Side-chain replacements in a minibinder against TonB

The surface that the binder covered on the Bacteroidaceae energy transducer TonB centered on an exposed β-strand edge. To one side lay a hydrophobic patch of methionines and phenylalanines, formed partly by a helix, and to the other a sheet face carrying a phenylalanine among several arginines. All structures and binding outcomes described here were computed, not measured.

Target sequence: MPEFPGGMPGLMEFIRQNIRYPQAARQSRLEGRIIVQVVIDKDGSVIQPRIFRSVNPVLSADAALCEEALRIVSIMPKWKPGNQHGVNLKVRFTFPIRFESPTSQIT

Starting binder, 88 residues: DNPGKVIYAFFVPLDEDENGNYYATDKEFDEAIDDIKQADREAKEKGENPVFPIAFAAESARLLFYNYLKSKGYEVKILGKDLIELIL

Folding the sequences together gives this model.
């Protein structure tokens, strides 16, 4: 399995520290998980990002969440590549980015 | 070296309560399963032979999803303390 710096907990912390709740989605109160798929290349580079599943593709605010999810992926460091029997592997990796409204700040 | 074999890894994060116990609803588990099934359909339509390792943040999270999958009749292999393989 490929590994983000600090493991899966490190991935979760990276997302939390960098995530922004887009204004268009905030105005419509659109929340949920954007499921992103990437390829972790043999050198650990994060390539070929795509939206695997979005919250509600018929809503225009959904595109704002997808754009933010792709931005977060675009600023990731290299991962530790997947390895099997001493050989680095290219792996498709799918994970959620969760968007939640701030409960305390609508003001 | 298996022609068409493609590794589709999934990270299934679970929520952690104030006592450090992991939890999820059946709906959250079902959504994760449906995503993997969708990846399986897409891969097989391309003629690929996909494999589905599933990673977790902790062993206790693995146990929760593993037990849910088994309770639903899925074939699952334990690959490590925080890693399983779903067989579709």
């Amino acid at each position: 399995m490929p590994e983000f710096p600090g493991g899966m907990p490190g991935l979760m912390e990276f997302i939390r520290q960098n995530i922004r709740y887009p204004q268009a989605a905030r105005q419509s109160r659109l929340e949920g998980r954007i499921i992103v798929q990437v390829v972790i290349d043999k050198d650990g580079s994060v390539i070929q990002p795509r939206i695997f599943r979005s919250v509600n593709p018929v809503l225009s605010a959904d595109a704002a969440l997808c754009e933010e999810a792709l931005r977060i992926v675009s600023i990731m460091p290299k991962w530790k590549p997947g390895n099997q029997h001493g050989v680095n592997l290219k792996v498709r990796f799918t994970f959620p980015i969760r968007f939640e409204s701030p409960t305390s700040q609508i003001t | 070296d298996n022609p068409g074999k493609v590794i589709y890894a999934f990270f299934v994060p679970l929520d952690e309560d104030e006592n450090g116990n992991y939890y999820a609803t059946d709906k959250e588990f079902d959504e994760a399963i449906d995503d993997i099934k969708q990846a399986d359909r897409e891969a097989k339509e391309k003629g690929e032979n996909p494999v589905f390792p599933i990673a977790f943040a902790a062993e206790s999270a693995r146990l929760l999803f593993y037990n849910y999958l088994k309770s639903k009749g899925y074939e699952v292999k334990i690959l490590g303390k925080d890693l399983i393989e779903l067989i579709l």

In the starting model, the binder's first strand paired with that edge, with I7, A9 and F11 making backbone hydrogen bonds to target R92 and T94. Binder F11 reached into the hydrophobic patch, while the first helix lay over target F52 and presented acidic side chains to the arginines. A script chose the replacements, and each design was compared with its parent, the best design up to that point.

1. The first design modeled E28→D, in the binder's first helix, and it appeared to leave binding unaffected. Aspartate kept the salt bridge that glutamate had made with target R33, so the flexible arginine could presumably accommodate the shorter acid. The starting design remained the parent.

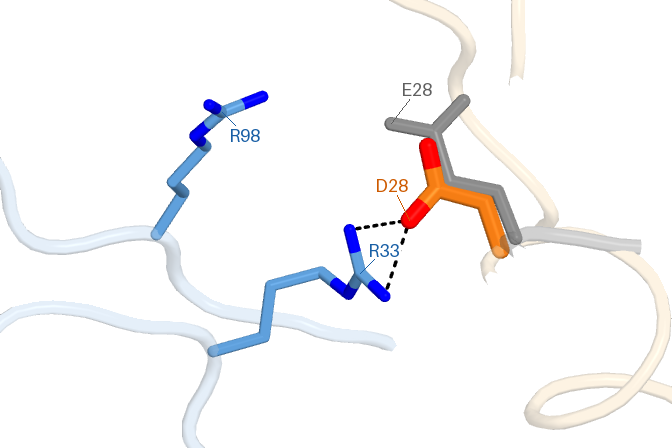
E28→D is shown near target R33 and R98, with the old side chain in gray, the new one in orange and target residues in blue. Throughout, dashed lines are the polar contacts of just the one model drawn; only those that persist from model to model count as bonds in the text.

2. With F10→N in the first strand and Q38→F in the first helix, binding was predicted to be poorer. Binder F10 had rested on target T94, which the asparagine only grazed. Position 38 stayed against target F52, and binder V6 gained contact with target R92. Lost aromatic packing at position 10 was a plausible cause, though neither replacement was isolated, and both were dropped.

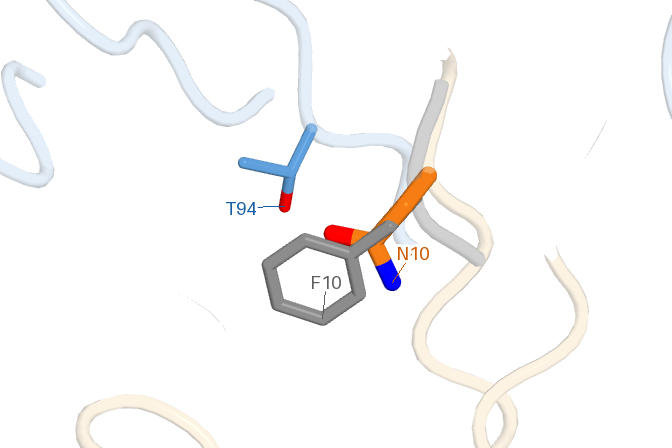
F10→N is shown with target T94.

3. D26→K, in the first helix, gave no appreciable change in predicted binding. Neither side chain made a lasting contact with the target, which probably explained why reversing the charge mattered so little. Binder A57 picked up a contact with target P9, but the parent was retained.

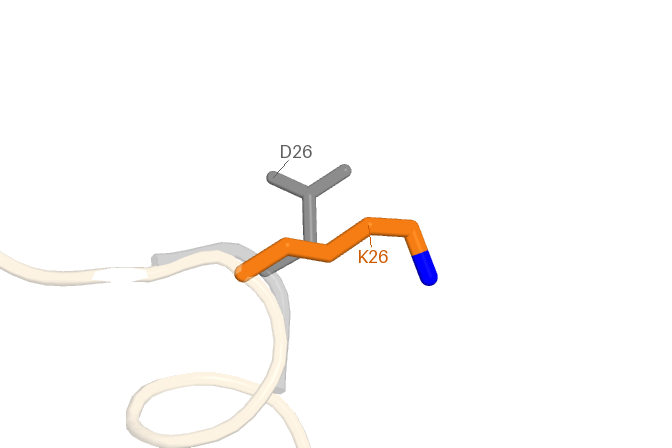
D26→K is shown, with no target residue close enough to be drawn.

4. When I7→V was introduced into the parent's first strand, computed binding was essentially unchanged. Valine, also β-branched and well suited to a strand, preserved both the packing against target V91 and the backbone hydrogen bond to target R92. Isoleucine's extra carbon seemed dispensable, though I7 stayed.

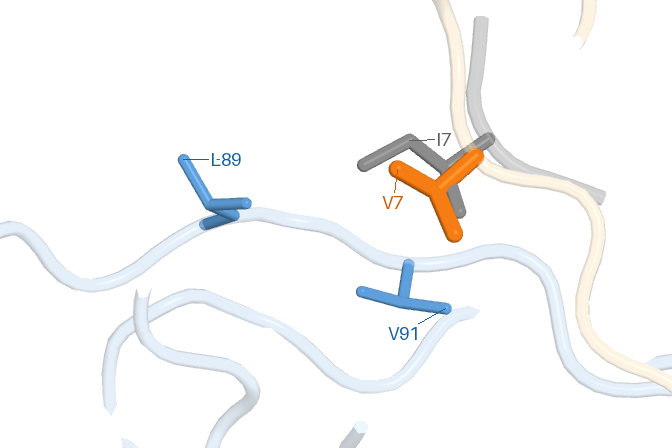
I7→V is shown with target L89 and V91.

5. After F10→Y in the first strand and A39→K in the first helix, predicted binding was worse than the parent's. Tyrosine lay on target T94 as phenylalanine had. Lysine kept alanine's contact with target F52 but brought a positive charge near target R50, whose salt bridge to binder E42 disappeared. That looked the likelier culprit, even though binder K46 no longer sat near the like charge of target R92, but the tyrosine could not be ruled out. Neither was kept.

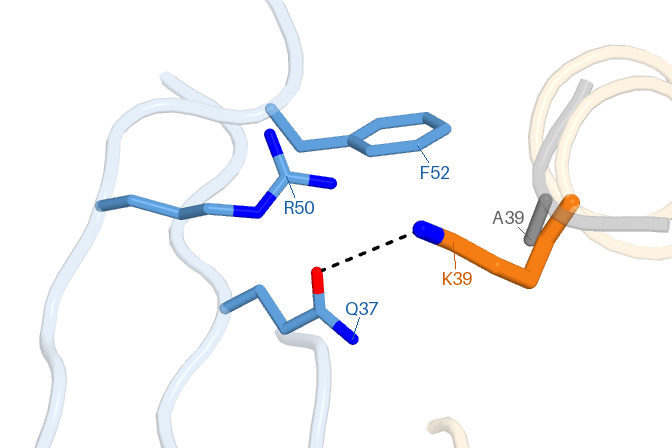
A39→K is shown with target Q37, R50 and F52.

6. This design modeled F11→V in the first strand, which appeared to make little difference to binding. The phenylalanine had touched target M8, L11, M12, F93 and F95. Valine gave up target L11 and M12, added P96 and held the backbone hydrogen bond to T94. A smaller hydrophobic residue apparently sufficed, but F11 remained in the parent.

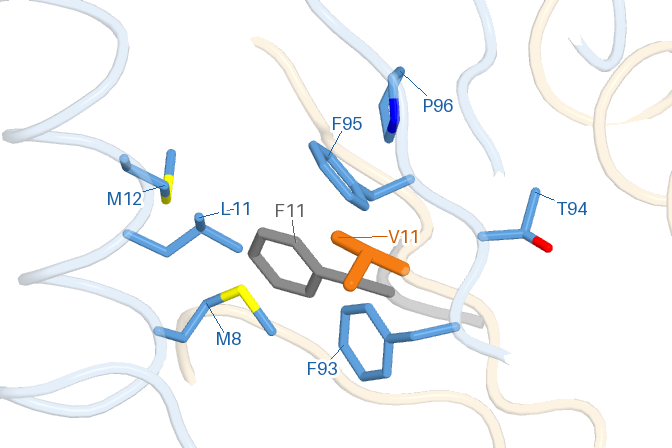
F11→V is shown with target M8, L11, M12 and F93 through P96.

7. With D35→M in the first helix and F56→K in a loop, binding was predicted to be far poorer. Binder D35 had leaned on target F52 and formed a salt bridge with R53, whereas methionine lay against target I35 and R53 with no charge to offer. Position 56 lost its faint contact with target M8, and binder F11 lost target M12. New polar bonds from binder D34 and Q38 to target R53 did not compensate. Either the missing carboxylate or a disturbance beside the hydrophobic patch could have contributed, and the pair was discarded.

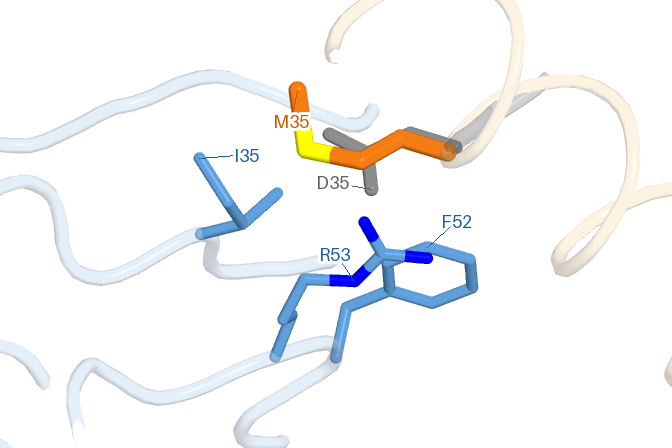
D35→M is shown with target I35, F52 and R53.

8. D1→S, at the binder's N terminus, gave a better predicted binder. Neither residue held a stable contact with the target, so the contacts did not explain the gain. S1 was carried forward in the new parent.

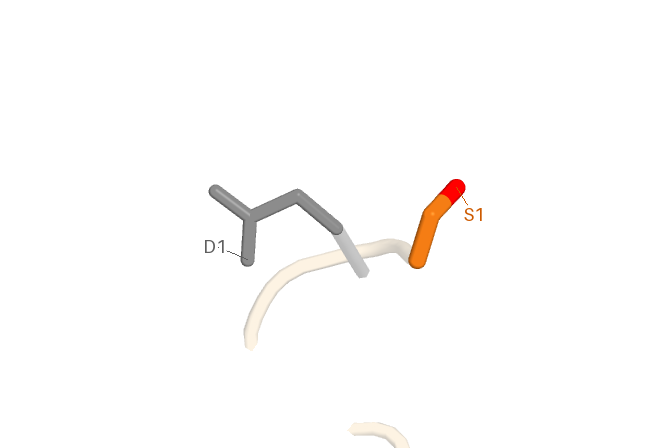
D1→S is shown, with no target residue near enough to be drawn.

9. When F11→Y in the first strand and A39→I in the first helix were introduced, modeled binding weakened. Tyrosine kept the backbone hydrogen bond and most of the hydrophobic contacts but lost target L11. Isoleucine touched target T94 as well as F52. As in design 5, binder E42 lost its salt bridge to target R50, and binder K46 was no longer near target R92. The recurrence suggested that bulk at position 39 unsettled the helix, although a hydroxyl in the hydrophobic patch might also have been costly. Both replacements were dropped.

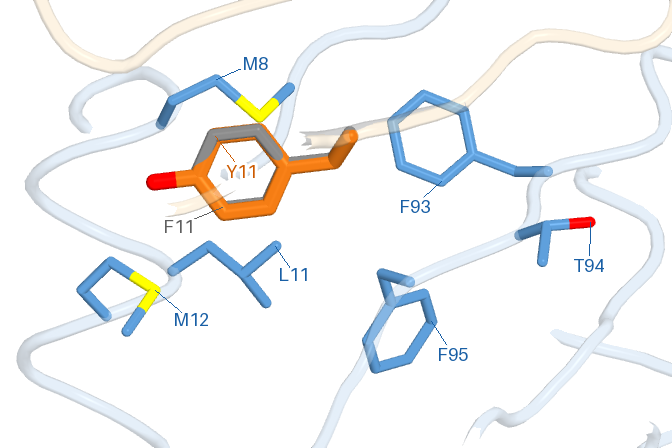
F11→Y is shown with target M8, L11, M12 and F93 through F95.

10. After F10→W and F11→M, neighbors in the first strand, computed binding was on par with the parent's. Tryptophan kept target T94 and reached F52, while methionine exchanged target L11 for P96. Target R33 gained contact with binder P13 and traded a salt bridge to binder E31 for one to D15. With both replacements still largely hydrophobic, the changes may simply have balanced, and the parent stood.

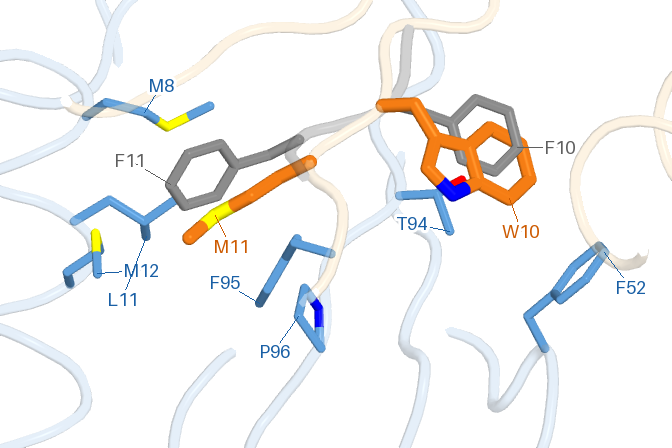
F10→W and F11→M are shown with target residues including M8, M12, F52, T94 and P96.

11. Here the model carried D35→W in the first helix, which appeared to impair binding. Tryptophan spread over target I35, F52, R53 and P96, and binder Q38 gained a hydrogen bond to R53, but the aspartate's salt bridge was gone. Together with design 7, this suggested that a small acid suited the site better than extra hydrophobic surface. D35 was retained.

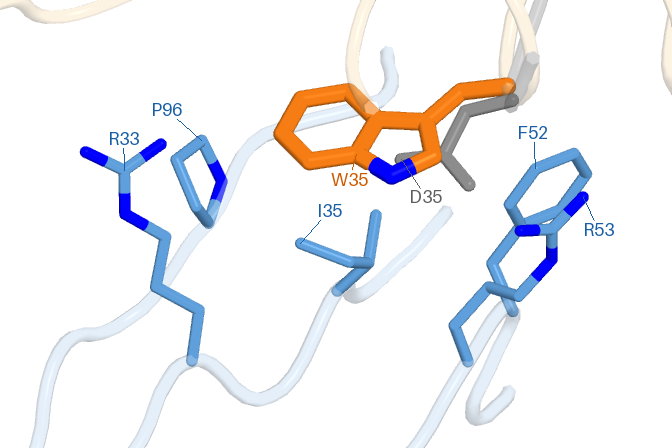
D35→W is shown with target R33, I35, F52, R53 and P96.

12. With F10→E alone in the first strand, binding was predicted to be far poorer. Glutamate still lay against target T94, so the contacts alone did not account for the drop. One possibility was the cost of partly burying an unpaired charge where an aromatic ring had been. A preference for a ring would also fit the tolerated tryptophan and the poorer asparagine design, provided the tyrosine design had suffered from its lysine. F10 stayed.

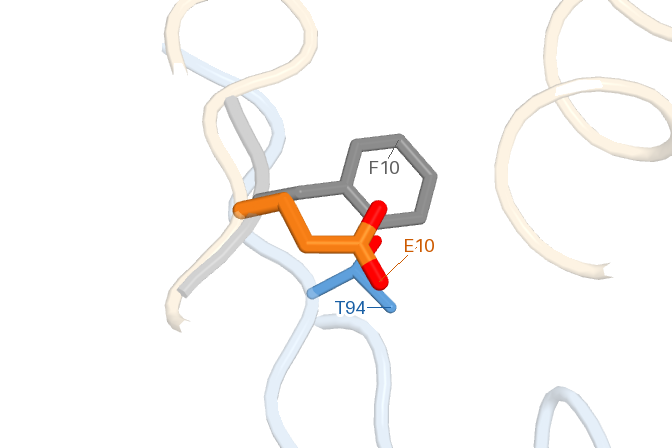
F10→E is shown with target T94.

13. E28→L in the first helix, together with A55→L in the fourth strand, gave a better predicted binder. Binder E28 had rested against target R33 in this parent, and leucine only brushed it. At position 55, alanine had scarcely reached target M1 and M8, whereas leucine packed against M1 and F93, and binder A9 lost its contact with M1. Better filling of the hydrophobic patch was an attractive explanation, but neither replacement was tested alone. Both were carried forward.

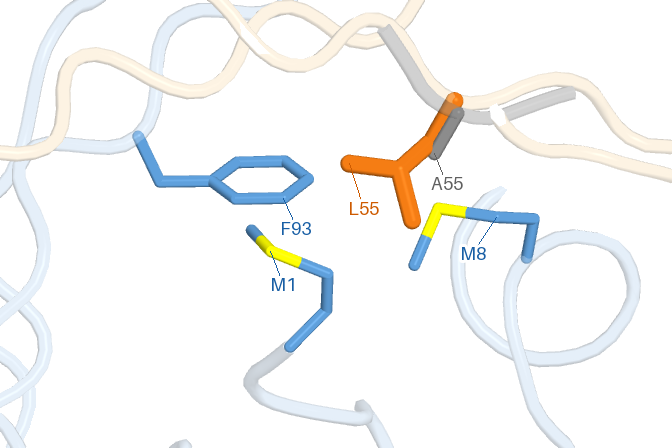
A55→L is shown with target M1, M8 and F93.

14. When A57→Q was introduced into the loop after the fourth strand, predicted binding improved. Alanine had only skimmed target M8, P9 and M12, while glutamine settled against M12. The gain probably came from the longer reach, since no new hydrogen bond appeared. Q57 joined S1, L28 and L55 in the parent.

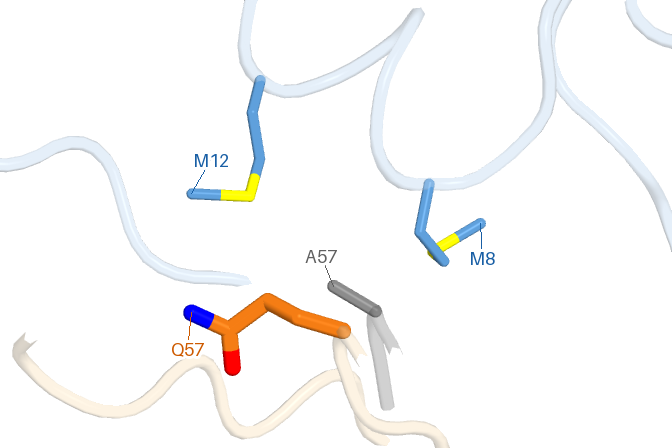
A57→Q is shown with target M8 and M12.

15. After Q57→L at the same loop position, modeled binding was about level with the parent's. Leucine touched target M8 and P9 as well as M12, but binder L55 lost its contact with M8, so the added packing may have been offset. Reaching target M12 seemed to matter more than polarity, and Q57 was retained.

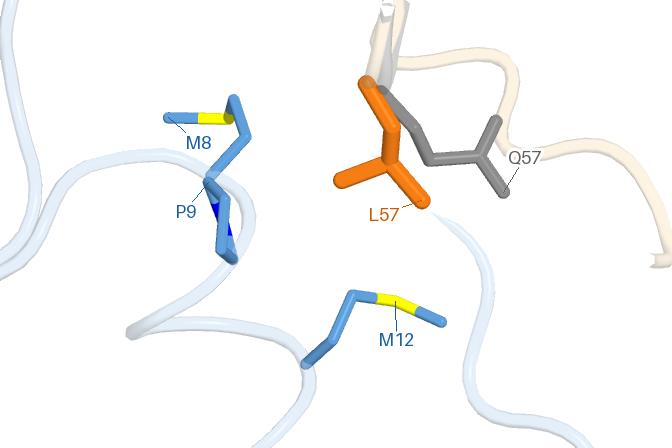
Q57→L is shown with target M8, P9 and M12.

16. This design modeled I7→V in the first strand with P53→A in the fourth, and binding appeared unaffected. Valine kept target V91 and the backbone hydrogen bond to R92 while adding L89, and alanine took over proline's contact with target M1. Binder L55 again lost target M8. The smaller residues apparently did much the same work, and neither was adopted.

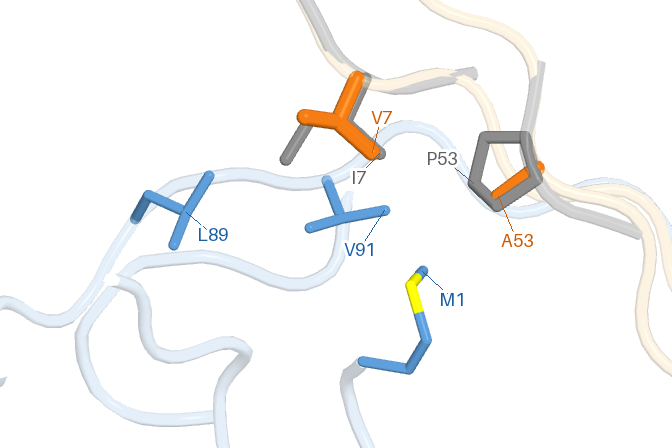
I7→V and P53→A are shown with target M1, L89 and V91.

17. With F11→L in the first strand and P13→E in the following loop, binding was predicted to be comparable. Leucine kept target M8, F95 and the backbone hydrogen bond to T94, gaining P96 but losing L11, M12 and F93. Glutamate preserved proline's contacts with target M12 and P96 and added a hydrogen bond, involving backbone, with target R33. Gains and losses may have canceled, and the parent was unchanged.

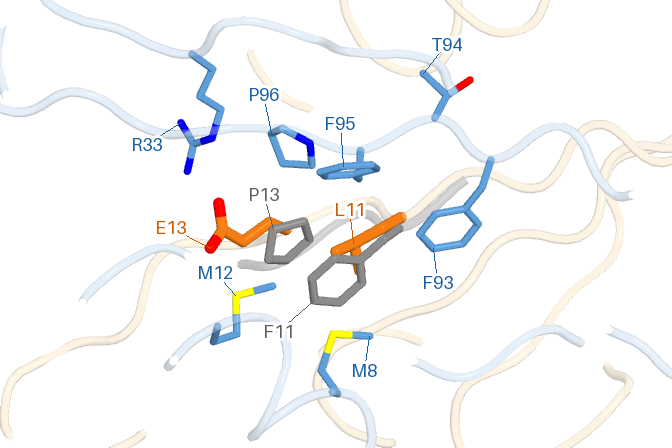
F11→L and P13→E are shown with target M8, M12, R33 and F93 through P96.

The best design overall was design 14, which carried D1→S, E28→L, A55→L and A57→Q. It was predicted to bind far better than the starting design, and its interface was modeled with confidence.

Final sequence: SNPGKVIYAFFVPLDEDENGNYYATDKLFDEAIDDIKQADREAKEKGENPVFPILFQAESARLLFYNYLKSKGYEVKILGKDLIELIL

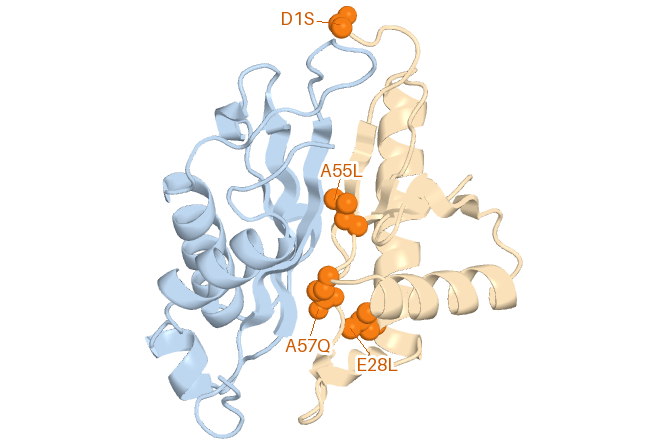
The whole final complex is shown, with the target in pale blue, the binder in pale orange and the side chains that differ from the start as orange spheres.

Overall, the predictions favored a binder whose positions 7, 9 and 11 paired through the backbone with target R92 and T94. Along that strand, position 7 accepted isoleucine or valine, and position 10 fared best with phenylalanine or tryptophan. Position 11 tolerated valine in place of phenylalanine, as well as methionine or leucine in paired replacements. Around the target's methionines, the predictions favored more reach than alanine offered: glutamine or leucine at binder position 57 and probably leucine at 55, whose contribution was never separated from that of L28. Serine at position 1 was also favored, for no evident structural reason.

On the arginine-rich face, the favored helix kept D35 paired with target R53, E42 paired with target R50 and a small A39 against target F52, while an acid at position 28 was dispensable. The clearest things to avoid were an acid at binder position 10 and a bulky hydrophobic residue in place of D35. Paired replacements also argued, less firmly, against a small polar residue at position 10 and a larger or positively charged one at position 39.